User: The target is a cupin domain-containing protein from Bryobacterales: MSEKYIFVNDLKDHSPLPENGILSRTLQNDTRTKVIQFTFAPGQELSAHTAPMPATIYIVSGEATLRLGEDTMEAAEGAFAYMTPLLEHGIQAKSEVVMLLTMIKNPPADPKP

The starting nanobody, numbered sequentially along its chain, is: QVQLVETGGGLVQAGGSLRLSCAASGNTSNIDVMGWYRQAPGKQRELVAAITDDDIPAYADSVQGRFTISRDNAKNAVYLQMNSLTPEDTAVYFCNAQAMILSRNAKIYLYWGQGTQVTVSS

Here is the predicted structure of the unmutated complex.
Amino acid sequence: MSEKYIFVNDLKDHSPLPENGILSRTLQNDTRTKVIQFTFAPGQELSAHTAPMPATIYIVSGEATLRLGEDTMEAAEGAFAYMTPLLEHGIQAKSEVVMLLTMIKNPPADPKP
Amino acid sequence: QVQLVETGGGLVQAGGSLRLSCAASGNTSNIDVMGWYRQAPGKQRELVAAITDDDIPAYADSVQGRFTISRDNAKNAVYLQMNSLTPEDTAVYFCNAQAMILSRNAKIYLYWGQGTQVTVSS
Repeated sequence: MSEKYIFVNDLKDHSPLPENGILSRTLQNDTRTKVIQFTFAPGQELSAHTAPMPATIYIVSGEATLRLGEDTMEAAEGAFAYMTPLLEHGIQAKSEVVMLLTMIKNPPADPKP
Repeated sequence: QVQLVETGGGLVQAGGSLRLSCAASGNTSNIDVMGWYRQAPGKQRELVAAITDDDIPAYADSVQGRFTISRDNAKNAVYLQMNSLTPEDTAVYFCNAQAMILSRNAKIYLYWGQGTQVTVSS
């Protein structure tokens, strides 16, 4: 089965969320990209961490506090962040939050002989 | 829980090389990023290099081109080849592992080794 694209008509149309959890849904994972949708119950947090590739965060709905390196900002529907490799980041939901994370992979250079 | 054990630290002359190793044991199935941090006396711990379980590496600017990180997923190990060392690379080097649980209740766990001293003399 060849996948030339994925299409999700409405990212907010997700499985029921546990009362105190974060649902993750991997939309794409290949050698070039990883795309994950996260759905947060109010108050839930993905604590500060890093990734060795650039990534974007897009807040599809809800309100959250976003940590980007040493900066903290309030984010709501429509907020977008681009993160360089190794930037420490985290997110805490204030309401129910739907967030789209896209990680941009650069495949390794040709292996050394 | 995950335990991390570093080896390979030591004393080396400026311009020399060292190879650090870190082995993870315990519940390692969800580790997606491993890496190295360092802390020099009087300074904050800083990230040196990290690598994903599908071998995507990244490096701090200060070590780019001199250090190479690699990972052996079968052994749950990460390695740091350090070349062209200078006295400014002197620090305790800590192994780090990051596990992201992507089930119905996503969480991030961070694990740290006890550190290994690297000393570069001029």

All structures and binding outcomes here are computed predictions, not measurements.

Should the binder's A58L variant be considered a downgrade from the starting design?

Advisor: Yes, a large predicted downgrade. A58, in CDR2, rests against target P52 and L86, and with leucine the binder has no reliably modelled pose. The space probably cannot hold a larger side chain. The starting design remains the current lead.

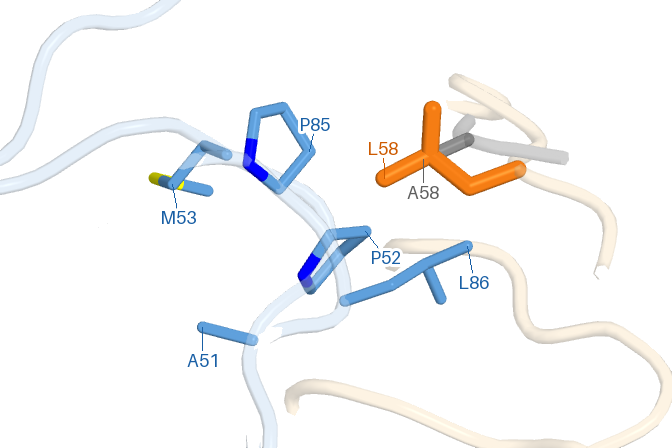
A58L is shown with the old side chain in gray, the new one in orange, and target A51, P52, M53, P85 and L86 in blue. Throughout, dashed lines are the polar contacts of just the one model drawn; the text goes by what most predictions agree on, which may be fewer bonds.

User: How does S103G affect complex formation?

Advisor: Complex formation is predicted to be favoured. In CDR3, S103 hydrogen-bonds through its backbone to target S24. Glycine keeps that bond and adds one between the two backbones, although binder N105 loses its bond to target I22. Glycine's flexibility may let the loop fit the target strand more closely. This variant becomes the current lead.

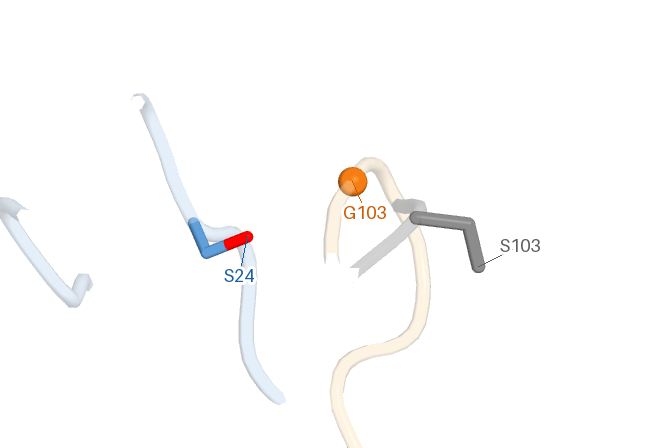
S103G is shown beside target S24.

User: Is G103F affinity-enhancing, affinity-reducing or neutral?

Advisor: Affinity-reducing, by prediction. Phenylalanine loses both of glycine's bonds to target S24, and binder L102 leaves target I36. Hydrogen bonds gained from binder L102 to target S24 and binder N105 to target I22 apparently do not compensate.

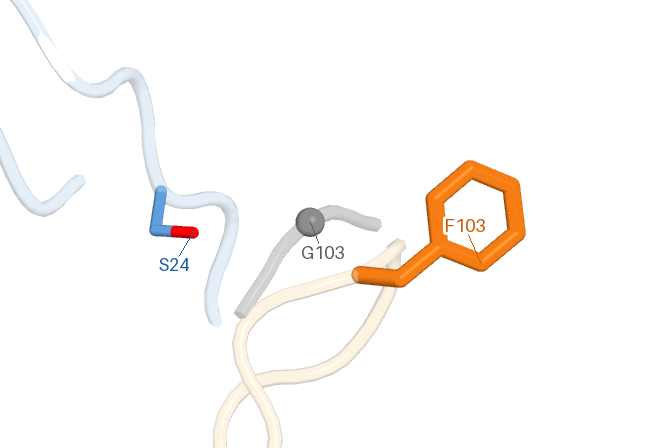
G103F is shown with target S24.

User: Is I108W a downgrade from the current lead?

Advisor: Yes, it is predicted to be far worse. I108, in CDR3, lies against target L46 and H49. Tryptophan keeps both and reaches target H89, while binder Q98 and M100 gain contacts with target T50 and I36, respectively. These additions do not explain the loss, though the bulky ring may fit with strain.

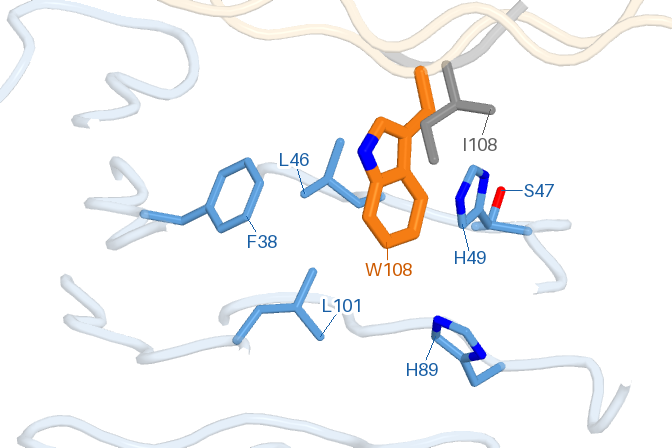
I108W is shown among target F38, L46, H49 and H89.

User: Predict the effect of G103T on complex formation.

Advisor: It is predicted to be disfavoured. Threonine gives up the bonds to target S24 and only grazes target L23. Binder L102 and A106 also lose their packing against target I36 and F38, respectively, suggesting that the branched side chain unsettles the loop.

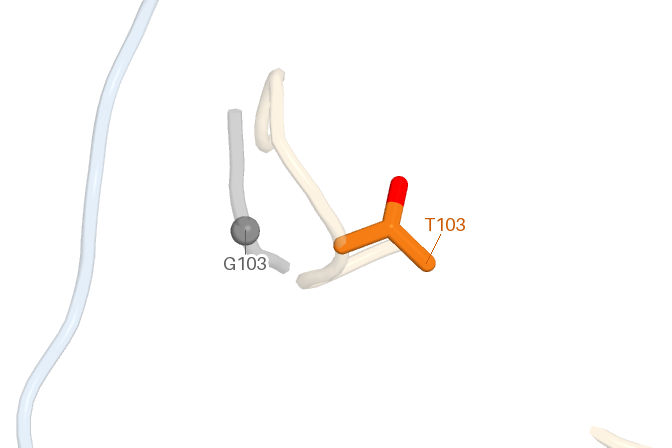
G103T is shown with the old binder laid onto the new pose and no target residue near enough to draw.

User: How would you classify A58V for affinity?

Advisor: Strongly affinity-reducing in the prediction. Where alanine fits against target P52 and L86, valine leaves the binder without a dependable placement. As with leucine, crowding is the likely cause, even with this smaller increase in size.

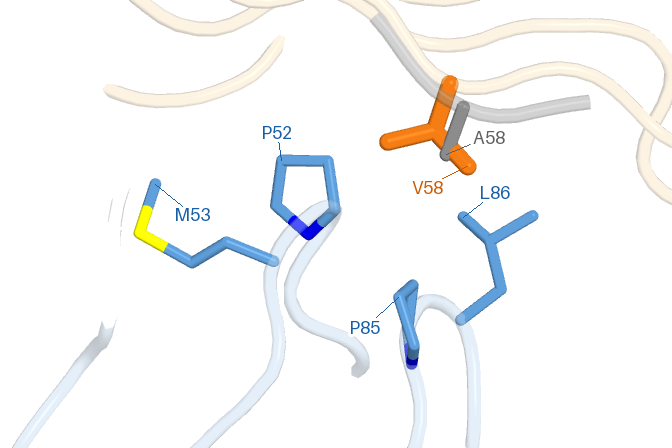
A58V is shown with target P52, M53, P85 and L86.

User: Does A99P count as a downgrade?

Advisor: Yes, a severe predicted one. A99, in CDR3, has no stable target contact, yet proline leaves the complex without a trustworthy pose. Proline restricts the backbone and removes its amide hydrogen, so it may distort the base of the loop.

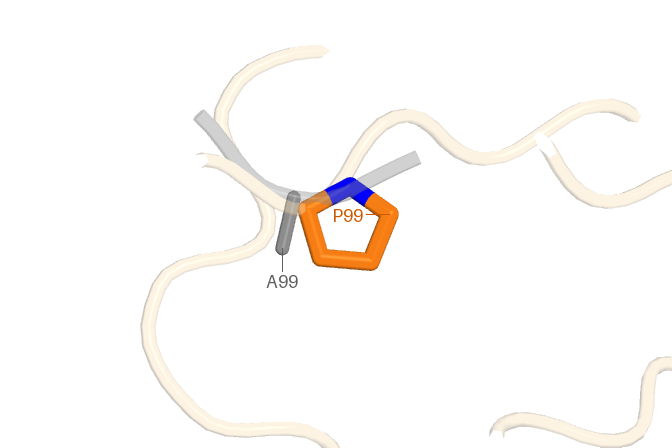
A99P is shown with no target residue close enough to draw.

User: What does P57A do to complex formation?

Advisor: Complex formation is predicted to be favoured. Both proline and alanine at this CDR2 position only brush target P52, so the contacts do not explain the gain. A freer backbone might help the neighbouring binder residues I56 and A58 settle. P57A joins S103G in the current lead.

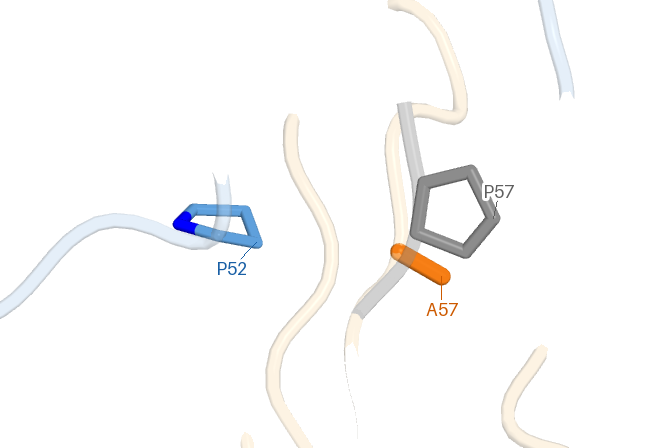
P57A is shown beside target P52.

User: Classify A58L+G103I+R104S by its effect on affinity.

Advisor: It is expected to be strongly affinity-reducing. In the lead, binder A58 meets target P52 and L86, binder G103 bonds to target S24, and binder R104 skims target I22 and L23. The variant yields no reliable pose. A58L does that alone and could be sufficient here, but the other mutations' effects cannot be separated.

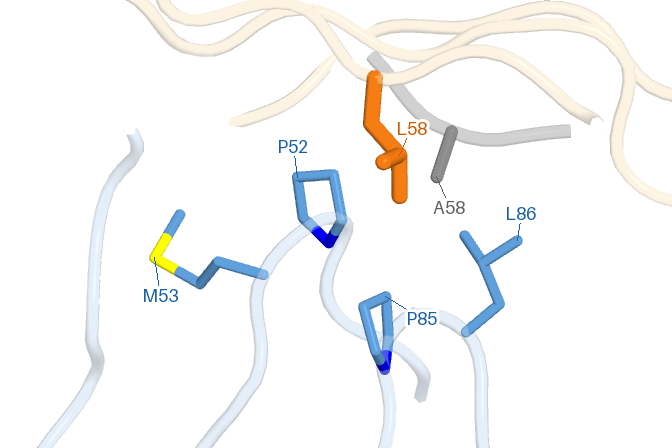
A58L is shown near target P52, M53, P85 and L86.

User: Should G103L be considered a downgrade?

Advisor: Yes, a predicted downgrade. Leucine trades glycine's two bonds to target S24 for a glancing touch. Binder L102 and N105 gain hydrogen bonds, but L102 stops packing against target S24 and I36. As with phenylalanine and threonine, a side chain here seems to displace its neighbour.

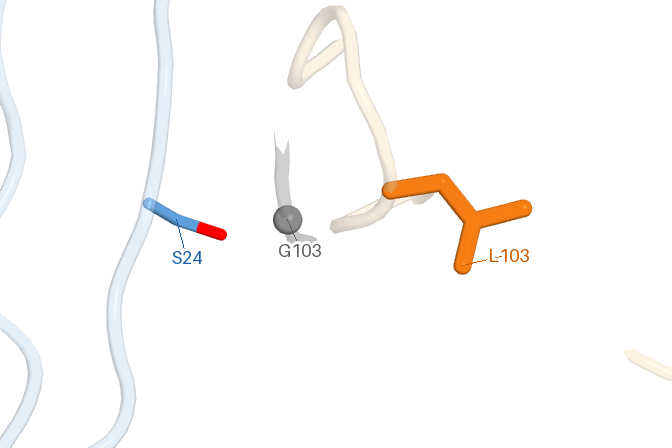
G103L is shown next to target S24.

User: Predict the outcome of M100W+G103T+L110D on complex formation.

Advisor: It is predicted to be strongly disfavoured. Within CDR3, M100 only grazes target H49, whereas tryptophan presses against target I36, H49, L101 and M103. T103 keeps just one bond to target S24, and binder position 110 still skims target A48, now carrying a charge. Binder Q98 and L102 lose packing against target H49 and S24, respectively, while binder N105 regains its bond to target I22. G103T is unfavourable alone, but the larger loss cannot be assigned to any one mutation.

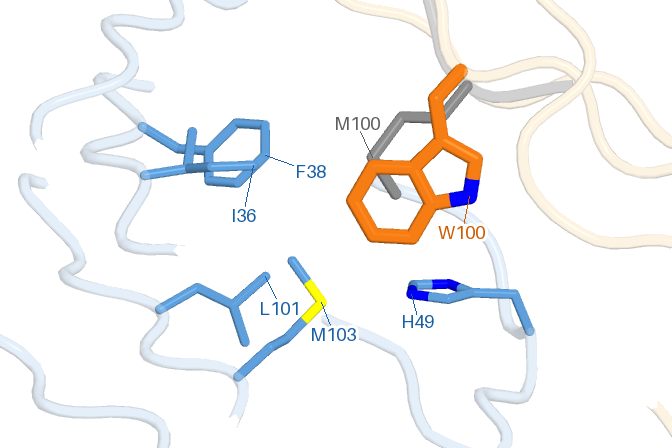
M100W is shown among target I36, F38, H49, L101 and M103.

User: Is D32W+I51V+R104L affinity-enhancing, affinity-reducing or neutral?

Advisor: Affinity-enhancing, as modelled. D32, in CDR1, has no lasting target contact, while tryptophan lies against target A51, M53 and M103. Binder position 51 still only brushes target P52, and binder position 104 stays marginal at target I22 and L23. Covering a hydrophobic patch with an aromatic ring is a plausible reason, although D32W is not tested alone. All three mutations enter the current lead.

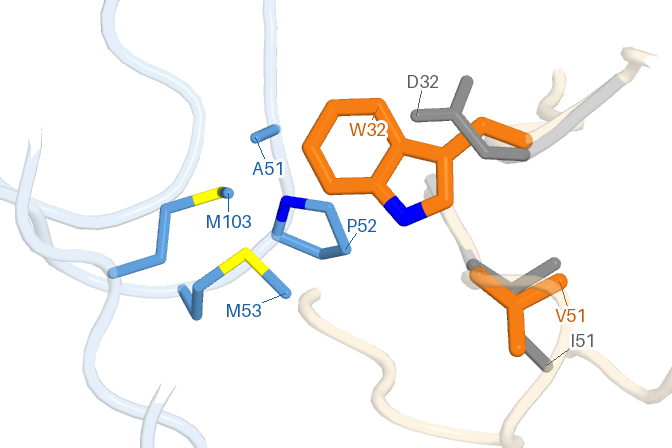
D32W+I51V is shown with target A51, P52, M53 and M103.

User: Is T52Q a downgrade from that lead?

Advisor: Yes, a large one by prediction. T52, in CDR2, sits against target P52, and glutamine keeps that contact while reaching target M53. The contacts do not account for the drop, but a longer polar side chain may be costly to bury on this nonpolar surface.

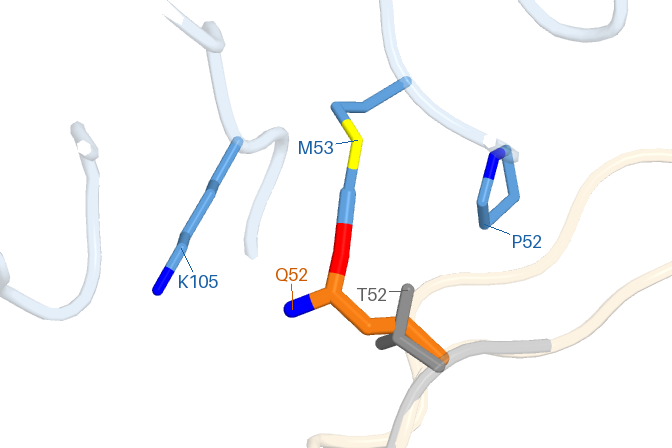
T52Q is shown with target P52, M53 and K105.

User: How does complex formation respond to A50S+I108V+L110T?

Advisor: It is predicted to be disfavoured. Binder position 50 still grazes target P52 and L86, and binder position 110 still grazes target A48. V108 retains isoleucine's partners, target L46 and H49, and adds a backbone hydrogen bond to target S47. No lost contact explains the result, though all three mutations reduce hydrophobic character, which may matter collectively.

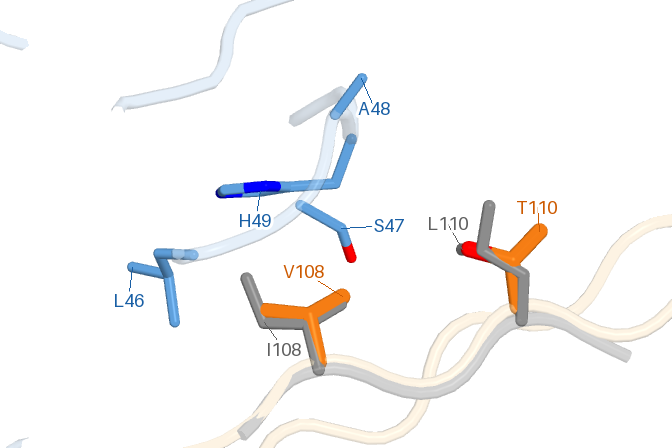
I108V+L110T is shown with target L46, S47, A48 and H49.

User: Which affinity class does V51I fall into?

Advisor: Neutral, according to the prediction. Either CDR2 side chain makes only slight contact with target P52, and the current lead keeps valine. This reversal suggests that the earlier gain comes from D32W, R104L or both.

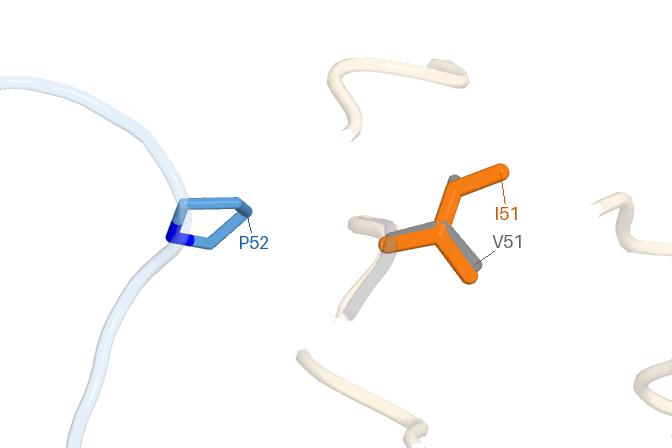
V51I is shown beside target P52.

User: Would L102A+G103S+N105S be a downgrade?

Advisor: Yes, it is predicted to be one. Binder L102 nestles against target S24, I36 and F38, whereas alanine hardly reaches S24. Binder S103 loses glycine's bonds to that residue. Binder S105 firms up asparagine's faint contacts, meeting target G21 and bonding to the backbone of target I22, but this probably cannot offset the losses.

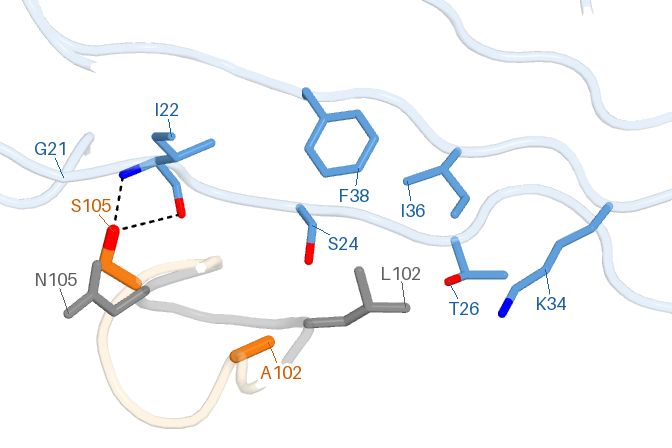
L102A+N105S is shown with target G21, I22, S24, I36 and F38.

User: Which design is best overall, and what does this target want from a binder?

Advisor: The best carries D32W+I51V+P57A+S103G+R104L and is predicted to be far better than the start, with a confidently modelled interface: QVQLVETGGGLVQAGGSLRLSCAASGNTSNIWVMGWYRQAPGKQRELVAAVTDDDIAAYADSVQGRFTISRDNAKNAVYLQMNSLTPEDTAVYFCNAQAMILGLNAKIYLYWGQGTQVTVSS

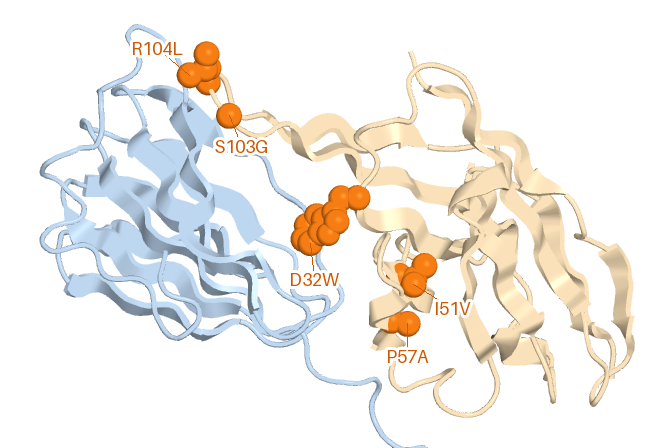
The final complex is shown with the target in pale blue, the binder in pale orange and the side chains that differ from the start as orange spheres.

The predictions favour a CDR3 that pairs its backbone with the target strand, through binder G103 to target S24 and binder A106 to target I22. Glycine is the best residue tried at 103. Medium-sized hydrophobic side chains support this pairing, with binder L102 against target I36 and F38, and binder I108 against target L46 and H49. The binder's polar Q98 bonds to the backbone of target T50.

Around target P52, the predictions favour compact binder residues: V33, T52 and especially A58, which shares target L86 with framework L47. The binder's aromatic W32 covers target A51, M53 and M103, its aliphatic I56 meets target M53 and K105, and its acidic D54 forms a salt bridge with that lysine. Alanine is preferred to proline at binder position 57, while 51 accepts valine or isoleucine.

In the binder, the predictions argue against enlarging A58, replacing G103, or placing glutamine at 52, proline at 99 or tryptophan at 108. Extra contacts alone do not reliably improve predicted binding.